Engineer: What kind of surface does this nanobody cover on its target, a bacterial acyl carrier protein?
The target sequence: MSTFDKVKEVIVDKLGVEEDKIETSSSFVDDLGADSLDTVELIMQLEEEFGIEIPDESAEKMTTVQQAVDYIEENQ
The starting nanobody: QVQLQESGGGLVQPGGSLRLSCAASGRIPDDELMSWFRQAPGKEREFVAVATSRRDRRFYADSVQGRFTVSRDDAKNTVYLQMNSLKPEDTAVYYCAIGDFRESLRDYDYWGQGTQVTVSA

Structure prediction before any mutation:
Amino acid sequence: MSTFDKVKEVIVDKLGVEEDKIETSSSFVDDLGADSLDTVELIMQLEEEFGIEIPDESAEKMTTVQQAVDYIEENQ
Amino acid sequence: QVQLQESGGGLVQPGGSLRLSCAASGRIPDDELMSWFRQAPGKEREFVAVATSRRDRRFYADSVQGRFTVSRDDAKNTVYLQMNSLKPEDTAVYYCAIGDFRESLRDYDYWGQGTQVTVSA
């Protein structure tokens, strides 16, 4: 499974959006409807799923799915 | 069964500060999240802050970012909320909650009774 596929599964689980609505360009807040609590849950689950740390500074920059994928691939 | 008791609420002027405490007793989940929520009259309960035991992470709602600080004292099973630069909009009953990070933050099983914070001139 690609990193994108795994990230997509986390998004479906935490936000309840349809899988086929999730694109690499999708914004968590603007396109996928995440609120601030959803964002916290996404970050924590990504850390657990991929076994990485996502500092607050980096999490603030992760506004799109592609940015999350890029960070994860660079920090595994 | 976990029991939670908040304290430290009160009346404060705008721009002032308060420190809330939430003491936990009973059996605590291993990978617990300790969170603060608040509920103003006529509004739904909203997320304020969360502190994790794993990785020592802390997250805040946008409305309080930079003004509130959550911290933990694991030896006392206590979480604190330091509230600075308080505004009338921060007036609410503040609740603490404990849950497992694998659960939704909206579905915590253990909630305190609440402590009133009133910010008024």

Analyst: A mostly helical face, rich in acidic side chains with hydrophobic ones among them. The structures and effects here all come from computer prediction, not measurement. Numbering runs sequentially along each chain, with no antibody scheme. The starting design is our running best, though it has no reliable placement on the target.

Engineer: Take Leu33Trp + Phe59Ile, in CDR1 and CDR2, where neither original residue has a known partner. Is any binding benefit predicted?

Analyst: No benefit, no harm. The mutant's placement is still uncertain, so there are no contacts to interpret.

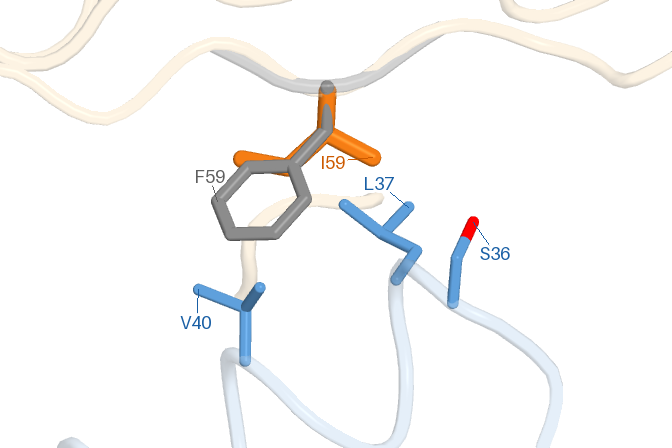
Phe59Ile near target Ser36, Leu37 and Val40, with the old binder overlaid on the new pose, the old side chain gray, the new one orange and target residues blue. These views use one predicted model apiece and draw its polar contacts as dashes; the description keeps to bonds found in a majority of the models.

Engineer: Judge Arg55His, at another CDR2 position without established contacts. Does predicted binding drop?

Analyst: No, it holds steady. The histidine only grazes target Glu47 and Ile52, probably too lightly to matter.

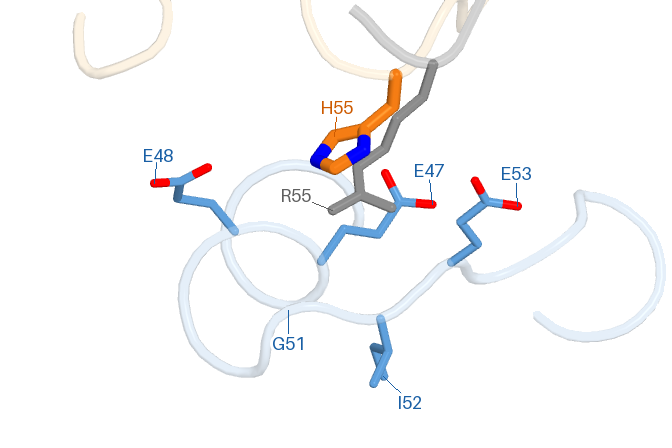
Arg55His beside target Glu47, Glu48, Ile52 and Glu53.

Engineer: Phe101 in CDR3 has no defined partner either. Tell me whether Phe101Tyr gains or loses modelled affinity.

Analyst: Neither; it's about unchanged. Adding a hydroxyl leaves the pose unresolved.

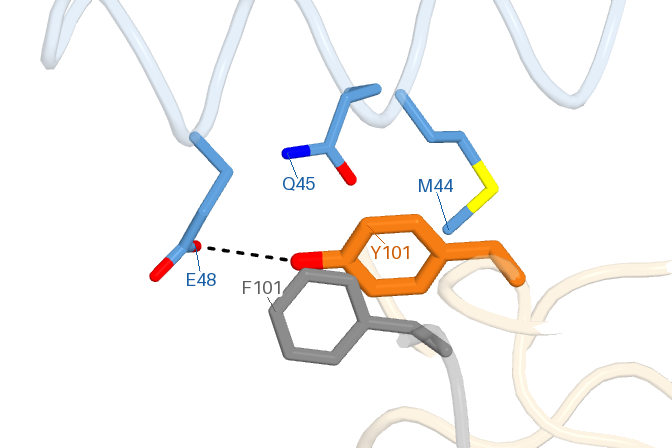
Phe101Tyr with target Met44, Gln45 and Glu48.

Engineer: Any predicted benefit from Arg57Tyr + Leu105Lys, at CDR2 and CDR3 positions whose contacts are also unknown?

Analyst: None, and no harm. A positive charge effectively moves between loops, and the binder still doesn't settle.

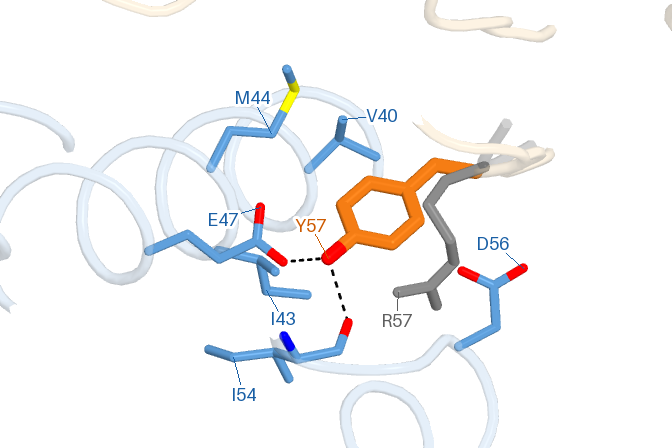
Arg57Tyr, overlaid on the new pose, near target Val40, Met44, Glu47 and Asp56.

Engineer: Now Leu33Trp alone, replacing that unplaced CDR1 leucine. Does computed binding fall?

Analyst: No, it stays level. The tryptophan rests against target Met44, a reasonable hydrophobic pairing that brings no evident advantage.

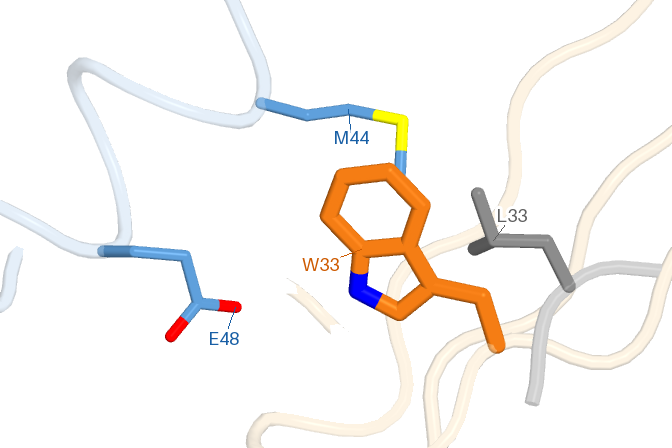
Leu33Trp beside target Met44 and Glu48.

Engineer: Arg102Tyr + Leu105Glu changes two CDR3 residues with no assigned contacts. Is affinity predicted to rise or fall?

Analyst: It falls. There's no dependable pose to explain why, but removing a positive charge and adding a negative one plausibly suits an acidic target poorly.

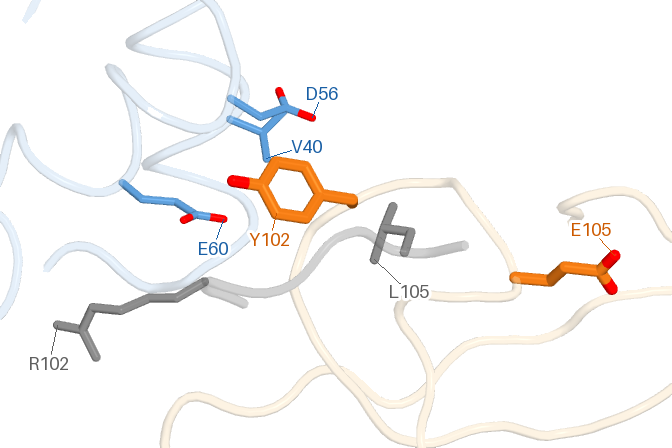
Arg102Tyr + Leu105Glu, overlaid on the new pose, with target Val40, Asp56 and Glu60.

Engineer: Any expected benefit from Phe101Thr, swapping the unplaced ring for a small polar group?

Analyst: No benefit, no penalty. The threonine finds no lasting partner on the target. The starting design remains the running best.

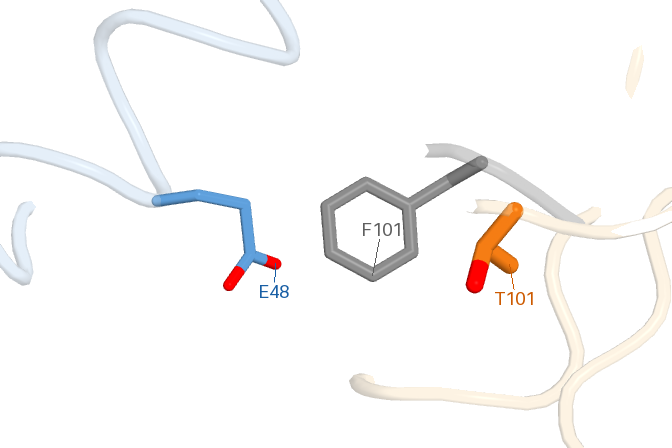
Phe101Thr near target Glu48.

Engineer: Judge Phe59Gly, which removes a CDR2 side chain with no known contacts. Does predicted binding drop?

Analyst: No, it climbs, and this becomes the running best. The binder now has a defined pose, though Gly59 itself just brushes target Ser36. Perhaps losing the ring lets the surfaces approach, or glycine frees the backbone.

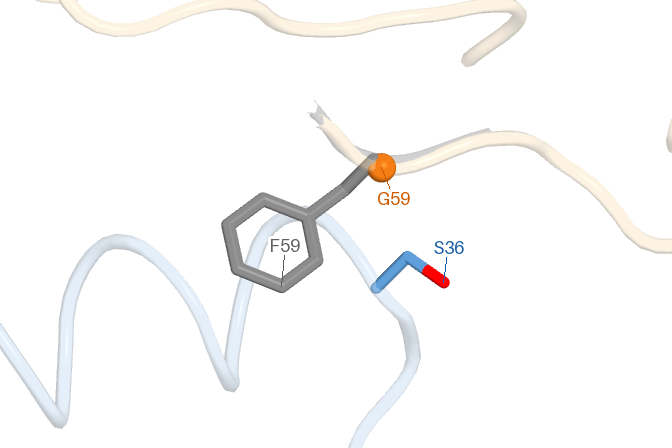
Phe59Gly, overlaid on the new pose, beside target Ser36.

Engineer: Next is Arg57Met + Gly59Gln. In that pose, Arg57 forms salt bridges with target Glu47 and Asp56 and hydrogen-bonds to the target's Ile54 backbone, while Gly59 skims Ser36. Does modelled affinity gain or lose?

Analyst: It loses. Met57 lies against target Val40 and Asp56, and Gln59 against Ser36 and Val40. Arg57's polar bonds are gone, as is binder Arg55's salt bridge to target Glu53. The new packing probably can't replace them, though either mutation could be responsible.

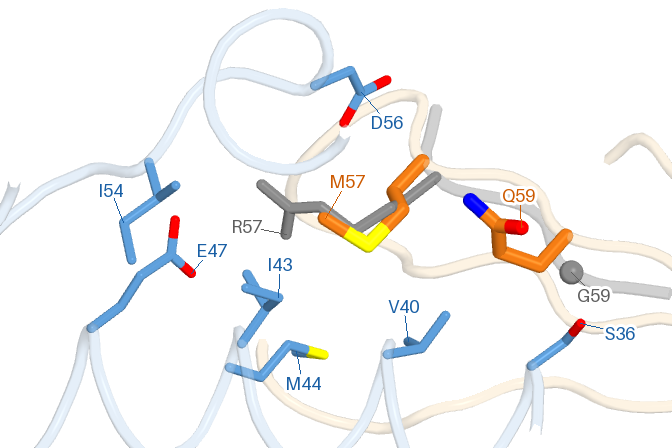
Arg57Met + Gly59Gln among target Ser36, Val40, Glu47, Ile54 and Asp56.

Engineer: Consider Phe101Pro + Arg106Lys in CDR3. Phe101 sits against target Met44, Gln45 and Glu48, and its backbone hydrogen-bonds to Lys14. Arg106 pairs with target Asp35 and Asp38 and leans on Leu37. Any predicted benefit?

Analyst: None. It's a severe liability, and the pose becomes uncertain. Proline removes the ring and constrains the backbone, while lysine keeps the charge but lacks arginine's broad hydrogen-bonding head. Either could undermine the loop's grip.

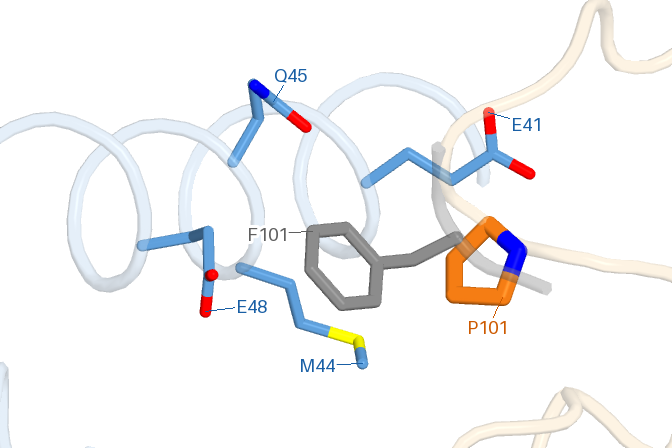
Phe101Pro with target Glu41, Met44, Gln45 and Glu48.

Engineer: Also in CDR3, judge Leu105Arg + Asp109Gln. Leu105 touches target Leu37 and makes a backbone hydrogen bond to Glu41; Asp109 has no regular contact. Does computed binding drop?

Analyst: No, it climbs, and both mutations carry forward. Arg105 stays against target Leu37 and forms salt bridges with Asp35 and Asp38. Binder Arg106 gives up target Asp35, and binder Phe101 reaches target Glu41. Gln109 holds no contact, but shedding a negative charge may help too, so the credit can't be divided.

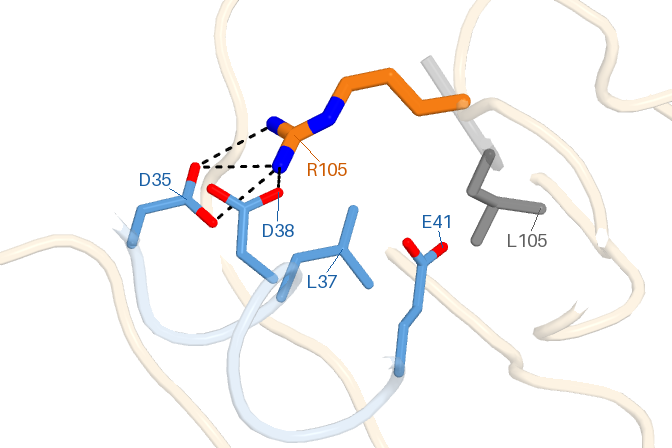
Leu105Arg beside target Asp35, Leu37, Asp38 and Glu41.

Engineer: Gly59Leu + Arg105Asp replaces the glycine near target Ser36 and the arginine bridging target Asp35 and Asp38. Is affinity predicted to go up or down?

Analyst: Far down, and the placement is no longer reliable. Aspartate would face like charges, and leucine restores bulk where removing it helps. Both may contribute.

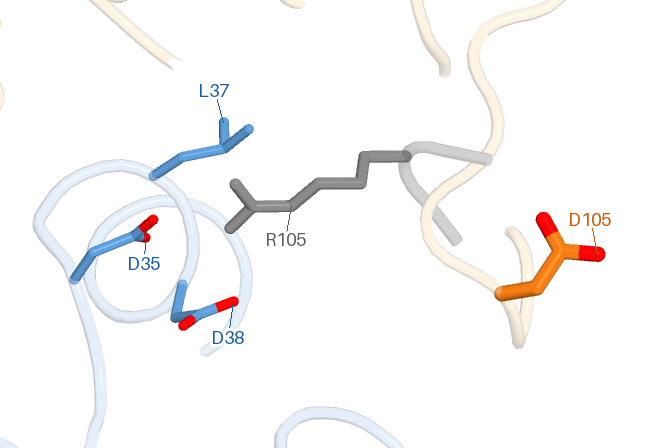
Arg105Asp, overlaid on the earlier design's pose, with target Asp35, Leu37 and Asp38.

Engineer: Take Arg55Val + Tyr108Phe. Arg55 in CDR2 bridges target Glu47 and Glu53 and hydrogen-bonds to the Ile54 backbone. Tyr108 in CDR3 hydrogen-bonds to target Glu41. Any binding benefit?

Analyst: Yes, a predicted benefit, making this the running best. Val55 has no stable contact, while Phe108 settles against target Leu37. Binder Arg57 gains packing with target Val40 and Met44. Binder Arg105 shifts from target Asp35 and Leu37 toward Lys14, and binder Phe101 leaves target Glu41. Better hydrophobic seating may outweigh the lost polar bonds, but neither mutation is isolated.

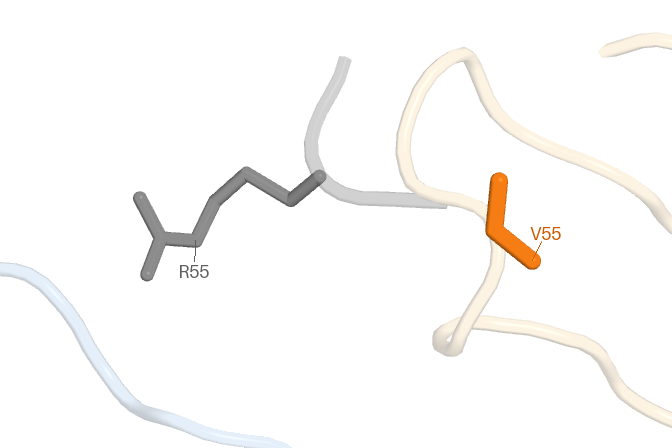
Arg55Val, overlaid on the new pose, with no target residue close enough to draw.

Engineer: Judge Arg57Tyr alone. The arginine now lies across target Val40 and Met44, bridges Glu47 and hydrogen-bonds to the Ile54 backbone. Does predicted binding drop?

Analyst: Yes, it drops. Tyrosine contacts target Ile43, Met44, Asp56 and Ala59 and keeps the Ile54 bond, which binder Arg54 now makes too. But the salt bridge is lost, suggesting that charge matters here, as the methionine mutant also hints. The earlier neutral mutant containing Tyr57 has no settled pose to disturb.

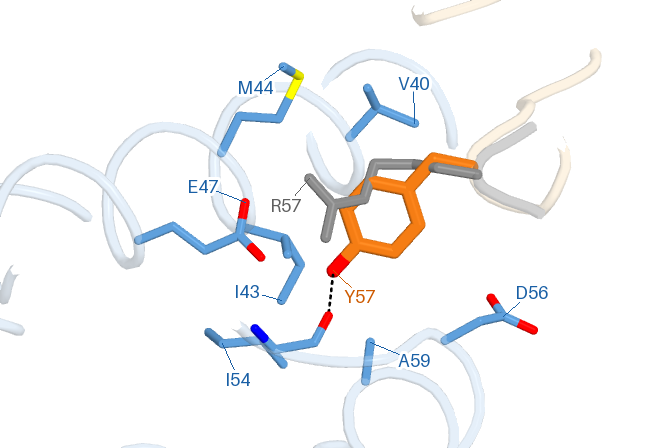
Arg57Tyr among target Ile43, Met44, Glu47, Ile54, Asp56 and Ala59.

Engineer: Now Phe101Tyr + Arg105Tyr. Phe101 still meets target Met44, Gln45, Glu48 and Lys14. Arg105 lies along target Lys14 and Leu15, hydrogen-bonds to the Lys14 backbone and bridges Asp38. Does modelled affinity gain or lose?

Analyst: It loses heavily. Tyr101 keeps much of its packing, adds target Glu41 and hydrogen-bonds to Glu48. Tyr105 still touches target Lys14 and Leu15 but makes neither of arginine's polar bonds, and binder Arg106 loses its backbone bond to target Glu41. That points toward position 105, without clearing Tyr101.

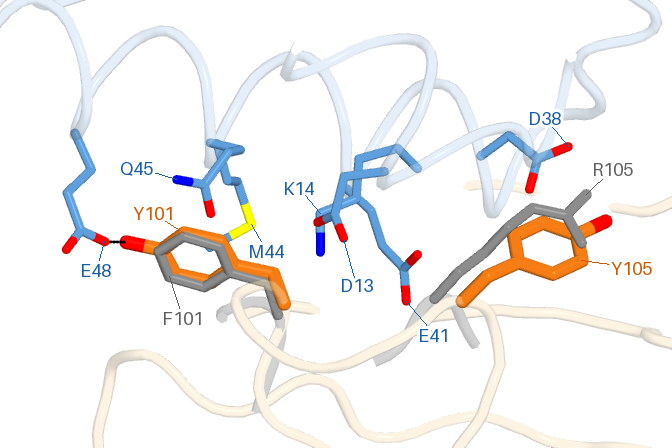
Phe101Tyr + Arg105Tyr with target Lys14, Asp38, Glu41, Met44 and Glu48.

Engineer: In Asp31Leu + Ser104Gly, the CDR1 aspartate only grazes target Met44, and the CDR3 serine is just within reach of target Lys14 and Glu41. Any benefit?

Analyst: Yes, a predicted one, and both mutations join the running best. Leu31 has no persistent contact, and Gly104 is as peripheral as the serine. Binder Arg54 gains a hydrogen bond to the target's Ile54 backbone, while binder Leu33 leaves target Met44 and binder Glu103 loses its backbone bond to target Lys14. These contacts don't clearly explain the gain; less negative charge or a freer loop might.

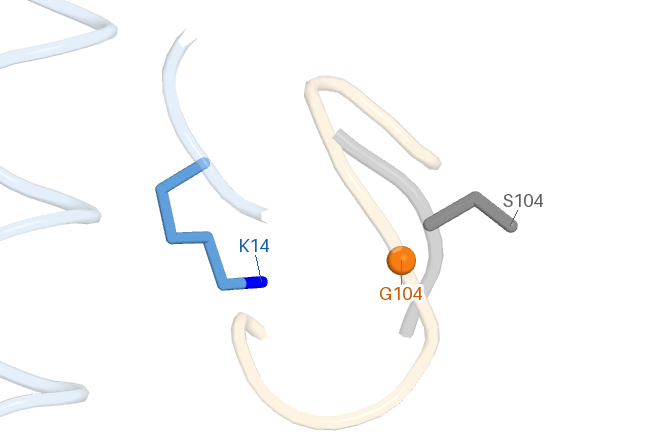
Ser104Gly beside target Lys14.

Engineer: Judge Arg105Asp alone, with the arginine still against target Lys14 and Leu15 and paired with Asp38. Does computed binding drop?

Analyst: Yes, it drops. Aspartate still touches target Lys14 but sits close to Asp38 and Glu41, so repulsion likely replaces attraction. Binder Arg54 also loses its bond to target Ile54. New contacts from binder Phe101 to target Glu41 and binder Arg102 to target Glu48 don't compensate.

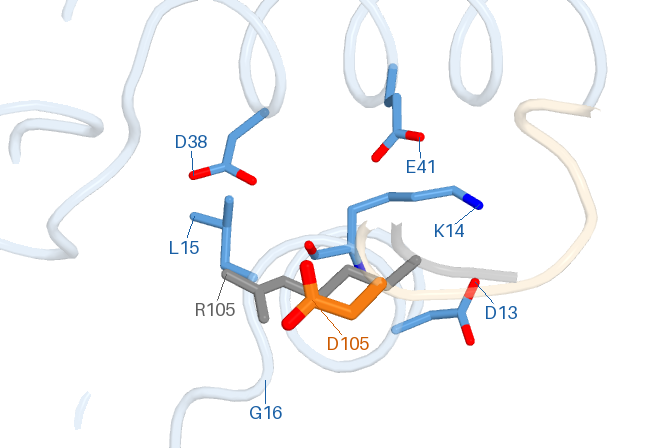
Arg105Asp near target Lys14, Leu15, Asp38 and Glu41.

Engineer: Which design is best overall?

Analyst: The one carrying Asp31Leu + Arg55Val + Phe59Gly + Ser104Gly + Leu105Arg + Tyr108Phe + Asp109Gln. Its predicted binding is far better than the start's, and its interface is modelled with confidence.
Its sequence: QVQLQESGGGLVQPGGSLRLSCAASGRIPDLELMSWFRQAPGKEREFVAVATSRVDRRGYADSVQGRFTVSRDDAKNTVYLQMNSLKPEDTAVYYCAIGDFREGRRDFQYWGQGTQVTVSA

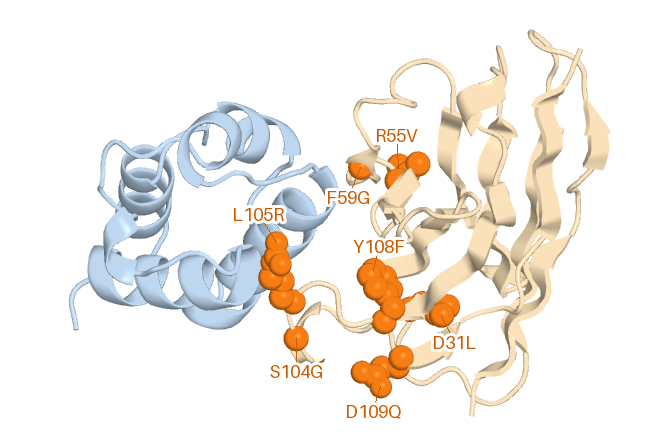
The whole final complex, with the target pale blue, the binder pale orange and side chains differing from the start as orange spheres.

Engineer: So what does this target want from a binder?

Analyst: The predictions favor arginines at its acidic patches. Binder Arg54 and Arg57 engage target Glu47, Asp56 and the Ile54 backbone, while binder Arg105 and Arg106 share target Asp38, with Arg106 also reaching Asp35. Between those patches they favor hydrophobic contact: binder Phe47, Val50 and Phe108 cover target Leu37, binder Val50 and Arg57 cover Val40, and binder Thr52, Arg57 and Phe101 cover Met44. Glycine is favored at binder position 59, beside Tyr60, whose backbone hydrogen-bonds to target Ser36.

They argue against acid at binder position 105 and against giving up the charge at 57. On evidence from paired mutations only, they also discourage tyrosine at 105, renewed bulk at 59, and proline at 101 together with lysine at 106. Not every salt bridge needs keeping, since the design improves in the model even as Arg55's are lost.